# Fitting a nanobody to a DUF2283 domain-containing protein

An exposed β-sheet offers a binder two kinds of chemistry at once: nonpolar side chains that can be shielded from water, and polar groups that need new partners if they are covered. This site, on a DUF2283 domain-containing protein from Ignisphaera, posed that problem with leucines and isoleucines on its strands and many acidic residues around them.

Target sequence: MSESVEREARRQLVVYLDELEHAFIRYDEISDTLYINLSNEEADETLLLENNIIVHVKNNRIIGLTILDLLRRVKEA

Starting nanobody: QVQLQESGGGLVQAGGSLRLSCAGSGRTSSITVMAWFRQAPGKEREFVSSINWKSGSTVYRDSVKGRFTIARDNAANAVYLQMNSLKPEDTAVYYCAAIFGSPFGLYWGQGTQVTVSS

Predicted starting complex, target first:
Amino acid sequence: MSESVEREARRQLVVYLDELEHAFIRYDEISDTLYINLSNEEADETLLLENNIIVHVKNNRIIGLTILDLLRRVKEA
Amino acid sequence: QVQLQESGGGLVQAGGSLRLSCAGSGRTSSITVMAWFRQAPGKEREFVSSINWKSGSTVYRDSVKGRFTIARDNAANAVYLQMNSLKPEDTAVYYCAAIFGSPFGLYWGQGTQVTVSS
């Protein structure tokens, strides 16, 4: 199958700037995980990307991000 | 709170099979995705497979597609990873993860070692 590029790589999602502007950001030191909450709605889709970013989606709109291994990745970059 | 307990790891010869299990307890009704990650020595933890808890939709890392199968058992409140045609490069500690969709959160199990010998 060719191209694959894939479903996540080619997919377009929407971000509302007012939600981004008021996003709640929390870092969990124990798990080295960053949570960015743009909305309190329940996600209807959760996308786990190969670079350890998790995208929480509701109706094709990004409502949250979870970034695994944040400091480990920064130190190694 | 959710507690995750993995089991089923071990030593197996290349070409062999293992079945990992991950049992959840505690506040499991808010889980939206269950996933398996793995980490080999000296490497970053990497996604292996996930299953949407409500729809049953599955996702696999390309390198395991066709060899690994993730499944859930609602009655046992558990998720499984059937690993077939194992290769030495599958050697890693395998972690179960529970992902919450509101508020967003993530819980890890303690990990189970899988070692594939040639």

All structures and outcomes here came from a structural model, so they are plausible predictions that no experiment has checked. Residues are numbered sequentially along each chain, not by an antibody scheme. Edits always refer to the binder, and each candidate was built on and compared with the working design, the best one up to that point.

## CDR3 and its neighbours on the target's sheet

The first candidate combined K54L in CDR2 with S102T in CDR3. Lys54 had formed a salt bridge with target Glu42, while Ser102 lay against the same glutamate and hydrogen-bonded to the backbone of target Asn40. Predicted binding was reduced, and the model could not place the binder reliably. Removing a positive charge beside an acidic loop may have contributed, but the edits were not separated.

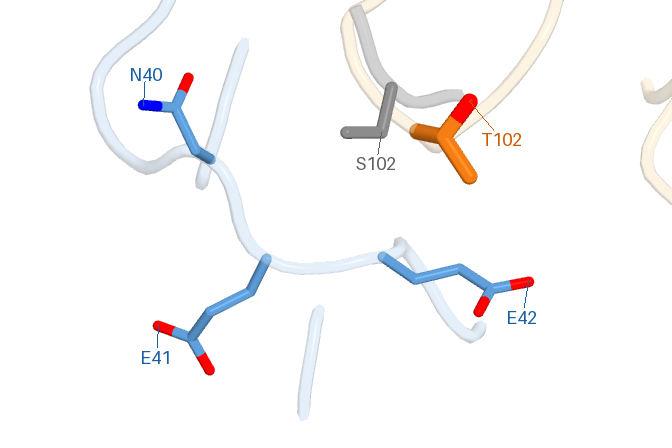
S102T beside target Asn40, Glu41 and Glu42, with the old side chain gray, the new one orange and the target's residues blue. Only one of the repeated predictions is pictured each time, with dashes for its possible hydrogen bonds; the description keeps to bonds found in a majority of the models.

F104Y and G105T changed adjacent CDR3 residues. Phe104 had nestled among target Asn37, His56, Ile63 and Gly64, with a backbone hydrogen bond to target Arg26, and Gly105 had only grazed target Tyr35. The pair was predicted to destabilize the complex. No dependable pose emerged to show whether the extra hydroxyl or the branched threonine was responsible.

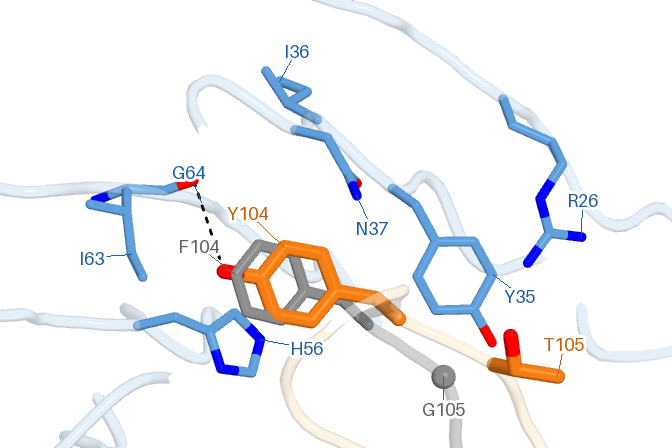
F104Y and G105T near target Arg26, Tyr35, Asn37 and His56.

G105D replaced that lightly engaged glycine on its own. Predicted binding improved, and the candidate became the working design. Asp105 formed a salt bridge with target Arg26, which probably outweighed the loss of the binder's Lys54 salt bridge and of Ile99's contact with target Ile54. Even on an acidic target, a carboxylate can suit a spot next to an arginine.

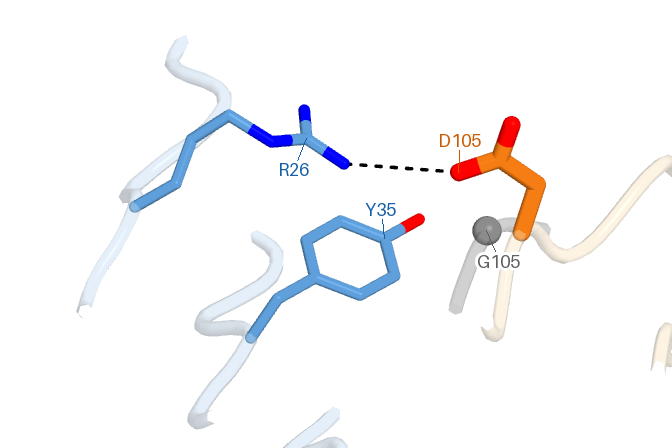
G105D with target Arg26 and Tyr35.

Next came I99L and G101S, both in CDR3. Ile99 had rested on target Leu48, and Gly101 had shared a backbone hydrogen bond with target Ala43. This combination weakened predicted binding. Leu99 touched target Ile54 instead, Ser101 hydrogen-bonded to target Glu42, and binder Thr32 lost its bond to target Thr46. The new contacts apparently did not repay those given up.

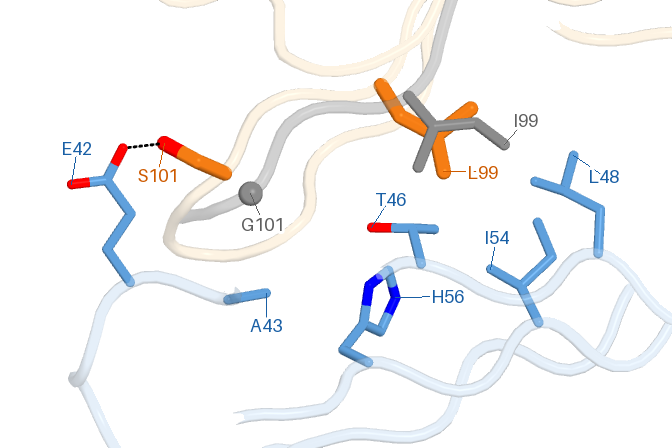
I99L and G101S among target Glu42, Ala43, Leu48 and Ile54.

S102W and L106V altered the serine beside target Asn40 and Glu42 and a leucine that now only brushed target Tyr35, Ile54 and Leu68. Together they were predicted to stabilize the complex, and both were kept. Trp102 spread across target Asn37 and the loop from Ser39 to Glu42, while Val106 met target Leu68 and made a backbone hydrogen bond to target Tyr35. Broader coverage by the indole and a neater fit for valine were both plausible reasons.

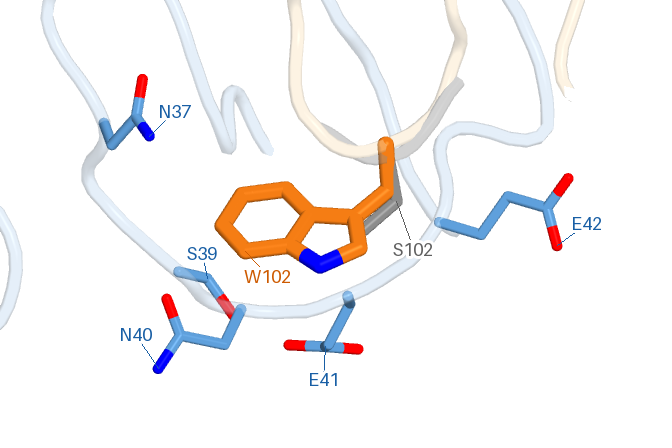
S102W with target Asn37, Ser39, Asn40, Glu41 and Glu42.

## Position 104 and the CDR1 contacts

V33H in CDR1 was paired with F104S. Val33 had leaned on target Thr46, and Phe104 still occupied its niche by target His56. Predicted binding fell sharply, and the binder's position became uncertain. Two nonpolar contact residues had turned polar at once, so either could have done the damage.

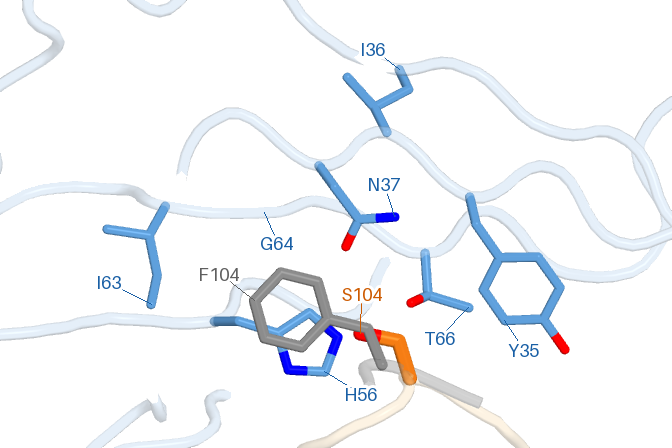
F104S amid target Asn37, His56, Ile63 and Gly64.

Another candidate carried G101H and F104L, changing the glycine bonded to target Ala43 and the same phenylalanine. Predicted binding was essentially unchanged, so neither edit was adopted. His101 lay against target Glu42 and Ala43, and Leu104 reached target Tyr35, Asn37, His56 and Gly64. Leucine seemed able to replace much of the ring's nonpolar bulk, although histidine could have masked a cost.

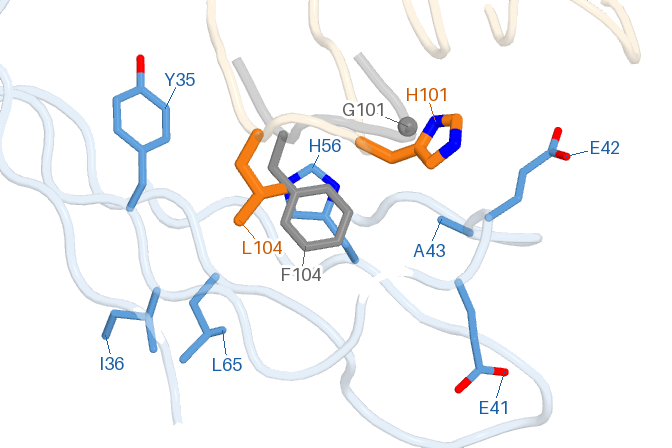
F104L and G101H near target Tyr35, Glu42, Ala43 and His56.

F104N was a single edit to the ring that touched target Asn37, His56, Ile63 and Gly64. The model predicted a less stable complex. Of those partners, Asn104 retained only His56, suggesting that a short polar side chain left the niche underfilled.

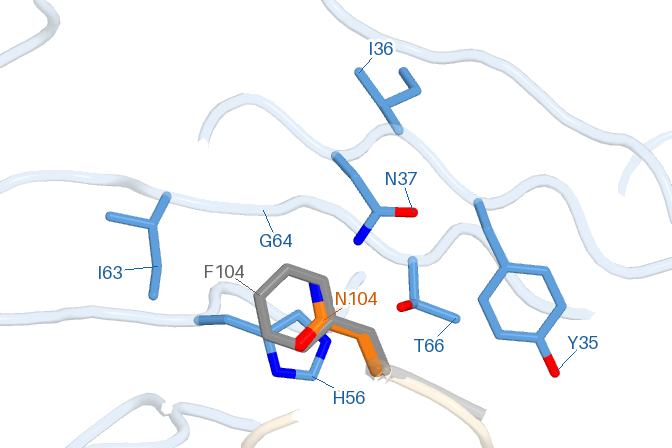
F104N with target Asn37, His56, Ile63 and Gly64.

T32S in CDR1 and I99V in CDR3 each removed a methyl group. Thr32 had hydrogen-bonded to target Thr46, and Ile99 had sat against target Leu48 and Ile54. With both edits predicted binding improved, giving a new working design. Ser32 preserved the hydrogen bond, and Val99 added target Thr46 to its partners. Less bulk may have let these loops settle more comfortably on the sheet.

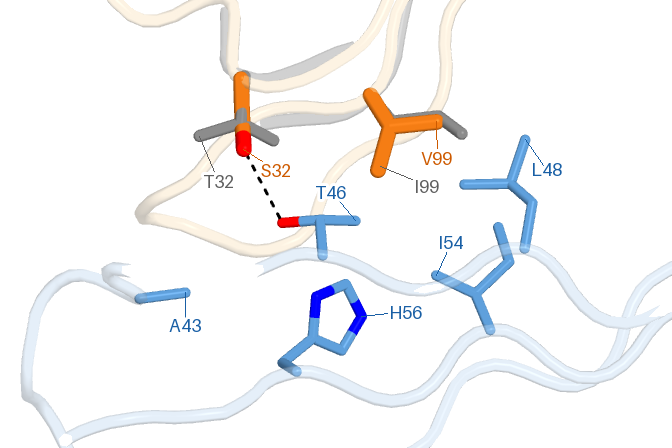
I99V and T32S near target Thr46, Leu48 and Ile54.

F104P exchanged the phenylalanine, still in its niche, for a residue that constrains the backbone. It was predicted to destabilize the complex. Pro104 touched only target His56, and two new hydrogen bonds from binder Trp102 to the target's backbone did not compensate. As with asparagine, short reach was a likely cause.

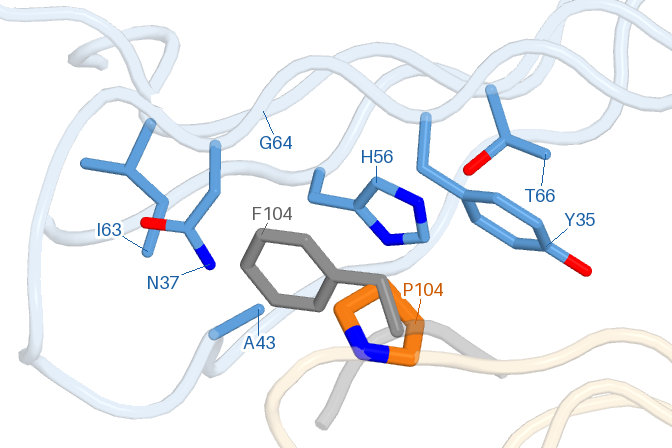
F104P with target Asn37, His56, Ile63 and Gly64.

## CDR2 and the strand around target Thr46

N52D put a charge on a CDR2 residue that had no lasting contact with the target. Predicted binding stayed about level, and the working design was retained. Asp52 found no steady partner either, and new bonds from binder Thr58 and Lys65 to the target's N-terminal segment brought no evident benefit.

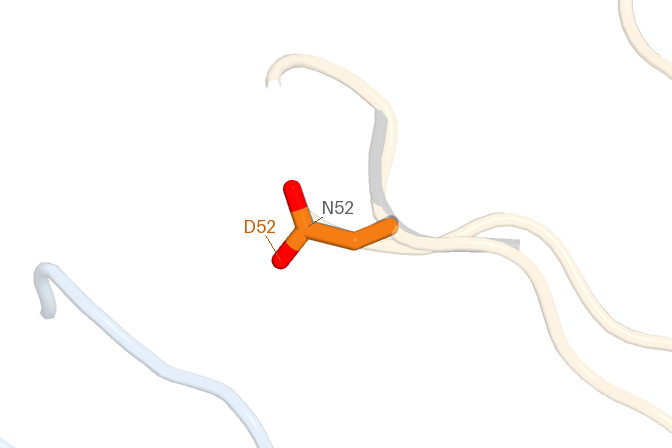
N52D, with no target residue close enough to be drawn.

N52D then returned alongside V33A, which shortened a valine touching target Thr46 and Leu48. This candidate was predicted to stabilize the complex and became the working design. Ala33 stayed on target Thr46, Asp52 hydrogen-bonded to that residue's backbone, and binder Ser50 regained an earlier contact with target Leu48, though the Asp105 salt bridge disappeared. Since N52D alone had been neutral, alanine probably mattered, perhaps by making room for the aspartate to reach the strand.

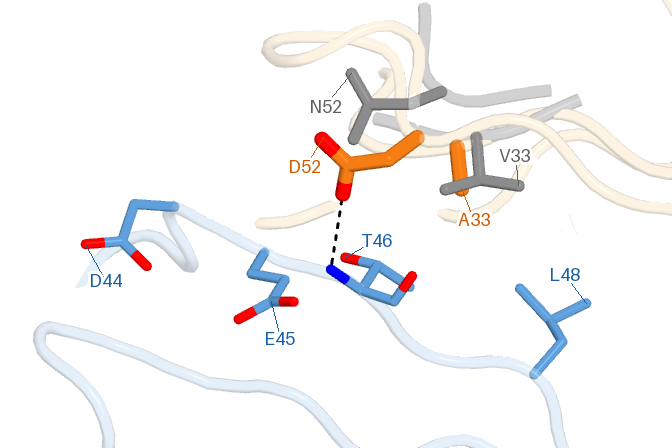
V33A and N52D beside target Asp44, Glu45, Thr46 and Leu48.

## The CDR2 rim and the CDR3 loop

S57T and G101P changed a CDR2 serine that skimmed target Val5 and the glycine bonded to target Ala43. Predicted binding was reduced. Thr57 remained peripheral, while Pro101 kept the backbone bond and added packing against Ala43. These contacts did not explain the decline.

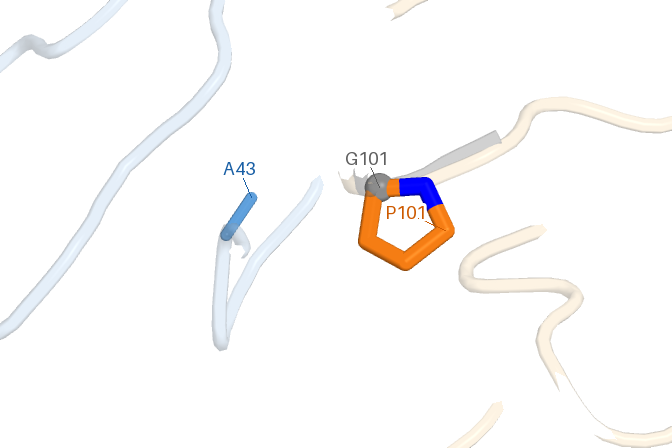
G101P next to target Ala43.

S50A in CDR2 came with V106Q. Ser50 had touched target Leu48, and Val106 had packed against target Leu68 while bonding through its backbone to target Tyr35. The complex was predicted to be much less stable. The binder shifted, with Gln106 hydrogen-bonding to target Ser31, Thr33 and Tyr35, Ala50 making only faint contact, and CDR1 losing target Thr46. Glutamine may have favored a polar setting at the expense of the original fit, though it was not tried alone.

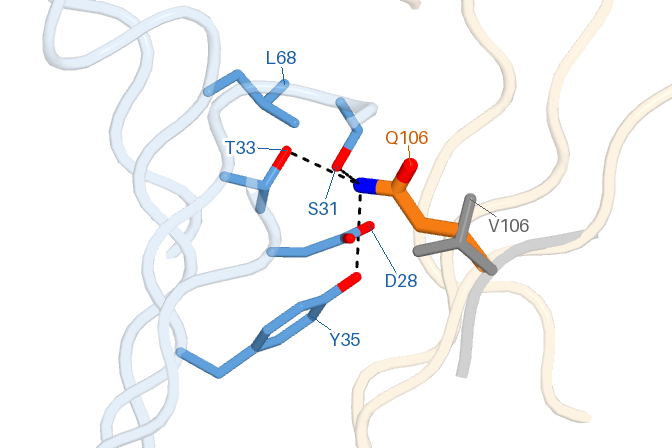
V106Q near target Ser31, Thr33, Tyr35 and Leu68, with the old binder laid onto the new pose.

T58S and F104Y edited a CDR2 threonine that shared a backbone hydrogen bond with target Val5, and the phenylalanine by target His56. The pair lowered predicted binding. Ser58 almost let go of Val5, while Tyr104 hydrogen-bonded to the backbone of target Ile63 and Gly64. Burying a hydroxyl can cost more than its bonds return, but the weakened rim contact was another possible cause.

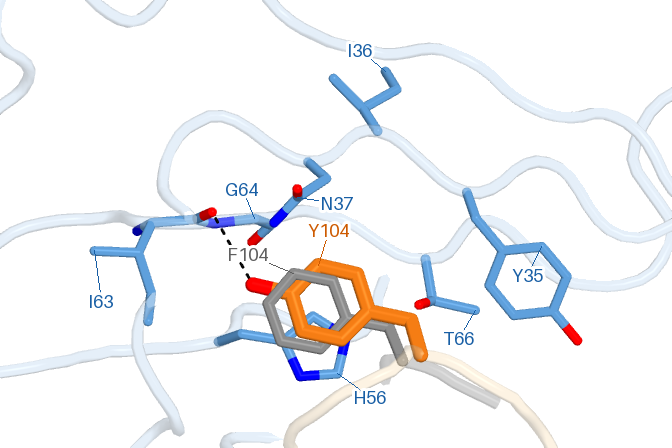
F104Y among target Tyr35, Asn37, His56, Ile63 and Gly64.

T58I revisited that threonine, together with W102Y at the tryptophan covering target Asn40 and Glu42. Predicted binding was little changed, and the edits were set aside. Ile58 had no persistent partner, whereas Tyr102 covered target Asn40, Glu41 and Glu42. Either aromatic ring seemed to suit this loop, and the bond to target Val5 looked dispensable.

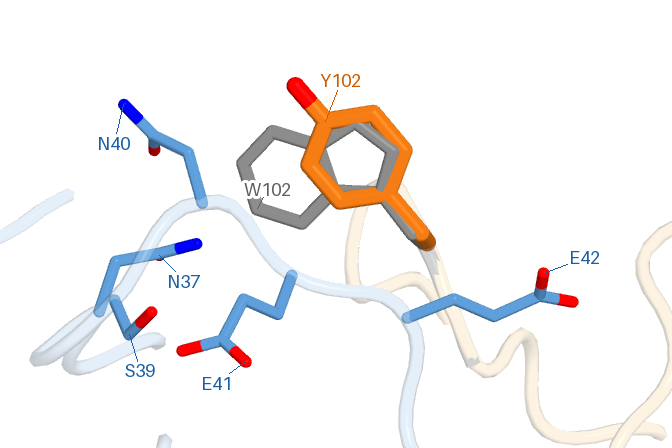
W102Y with target Asn40, Glu41 and Glu42.

V59E and D105L replaced a CDR2 valine resting on target Arg7 and the aspartate, which now hydrogen-bonded to target Tyr35. The model gave about the same predicted binding, so the working design stood. Glu59 made no lasting salt bridge, and Leu105 scarcely reached target Arg26 or Tyr35. Asp105 may have become less important as the interface changed around it.

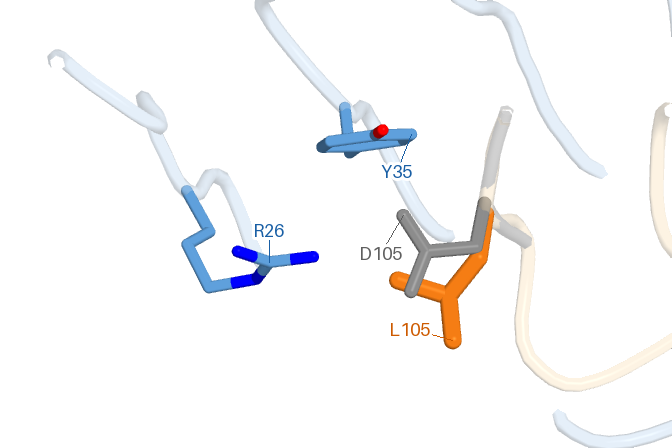
D105L beside target Arg26 and Tyr35.

S57V and G101L enlarged the serine near target Val5 and the glycine bonded to target Ala43. They were predicted to destabilize the complex. Val57 gained target Val5 and Arg7, Leu101 gained target Glu42, and the Asp105 salt bridge returned. However, binder residues 104 to 106 lost their hydrogen bonds to target Arg26 and Tyr35, suggesting that the added bulk had disturbed CDR3.

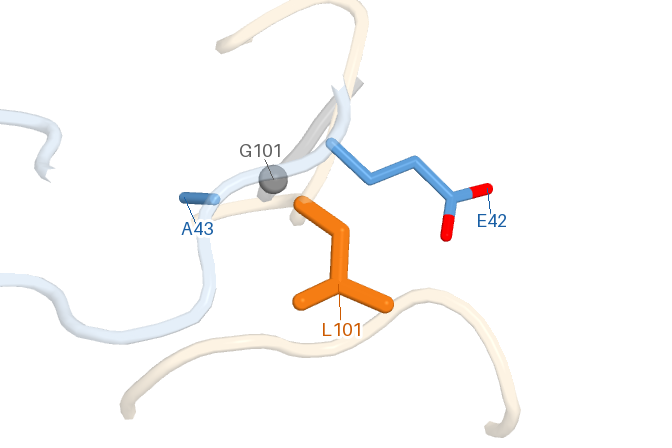
G101L with target Glu42 and Ala43.

## The interface as a whole

The best design overall carried T32S, V33A, N52D, I99V, S102W, G105D and L106V. Its predicted binding was far better than that of the starting nanobody, and its interface was modelled with confidence.

Final sequence: QVQLQESGGGLVQAGGSLRLSCAGSGRTSSISAMAWFRQAPGKEREFVSSIDWKSGSTVYRDSVKGRFTIARDNAANAVYLQMNSLKPEDTAVYYCAAVFGWPFDVYWGQGTQVTVSS

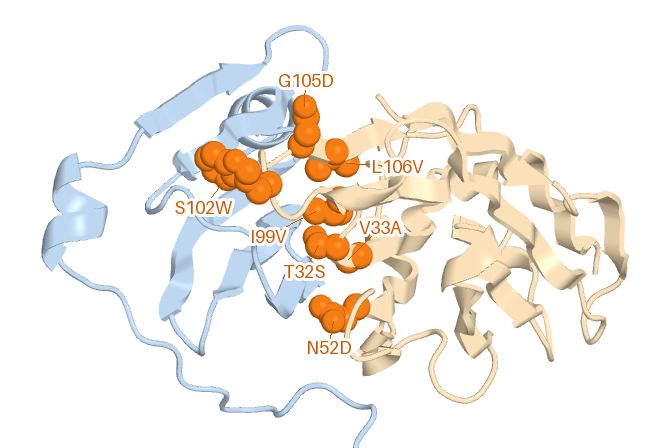
The whole final complex, with the target pale blue, the binder pale orange and the side chains that differ from the start as orange spheres.

The predictions favored a nonpolar centre, with target Leu48 and Leu68 covered by the binder's unedited framework residues Phe37, Phe47 and Trp108. Binder position 104 called for a large hydrophobic side chain, with phenylalanine best supported and leucine apparently tolerated. An aromatic ring at 102 suited the target's Asn40 to Glu42 loop.

Around target Thr46 and Ile54, the model favored compact binder residues, namely Ser32, Ala33 and Val99, with Asp52 bonding to the target's backbone. Val106 suited target Leu68. Aspartate at binder position 105 helped near target Arg26 and Tyr35, though it later seemed replaceable.

The clearest thing to avoid was a short side chain at 104. Evidence from paired edits also argued, less firmly, against tyrosine there, histidine at 33, glutamine at 106 and replacing Gly101, where no substitute came with a gain. Extra contacts at the rim did not improve predicted binding when the hold on the sheet was weakened.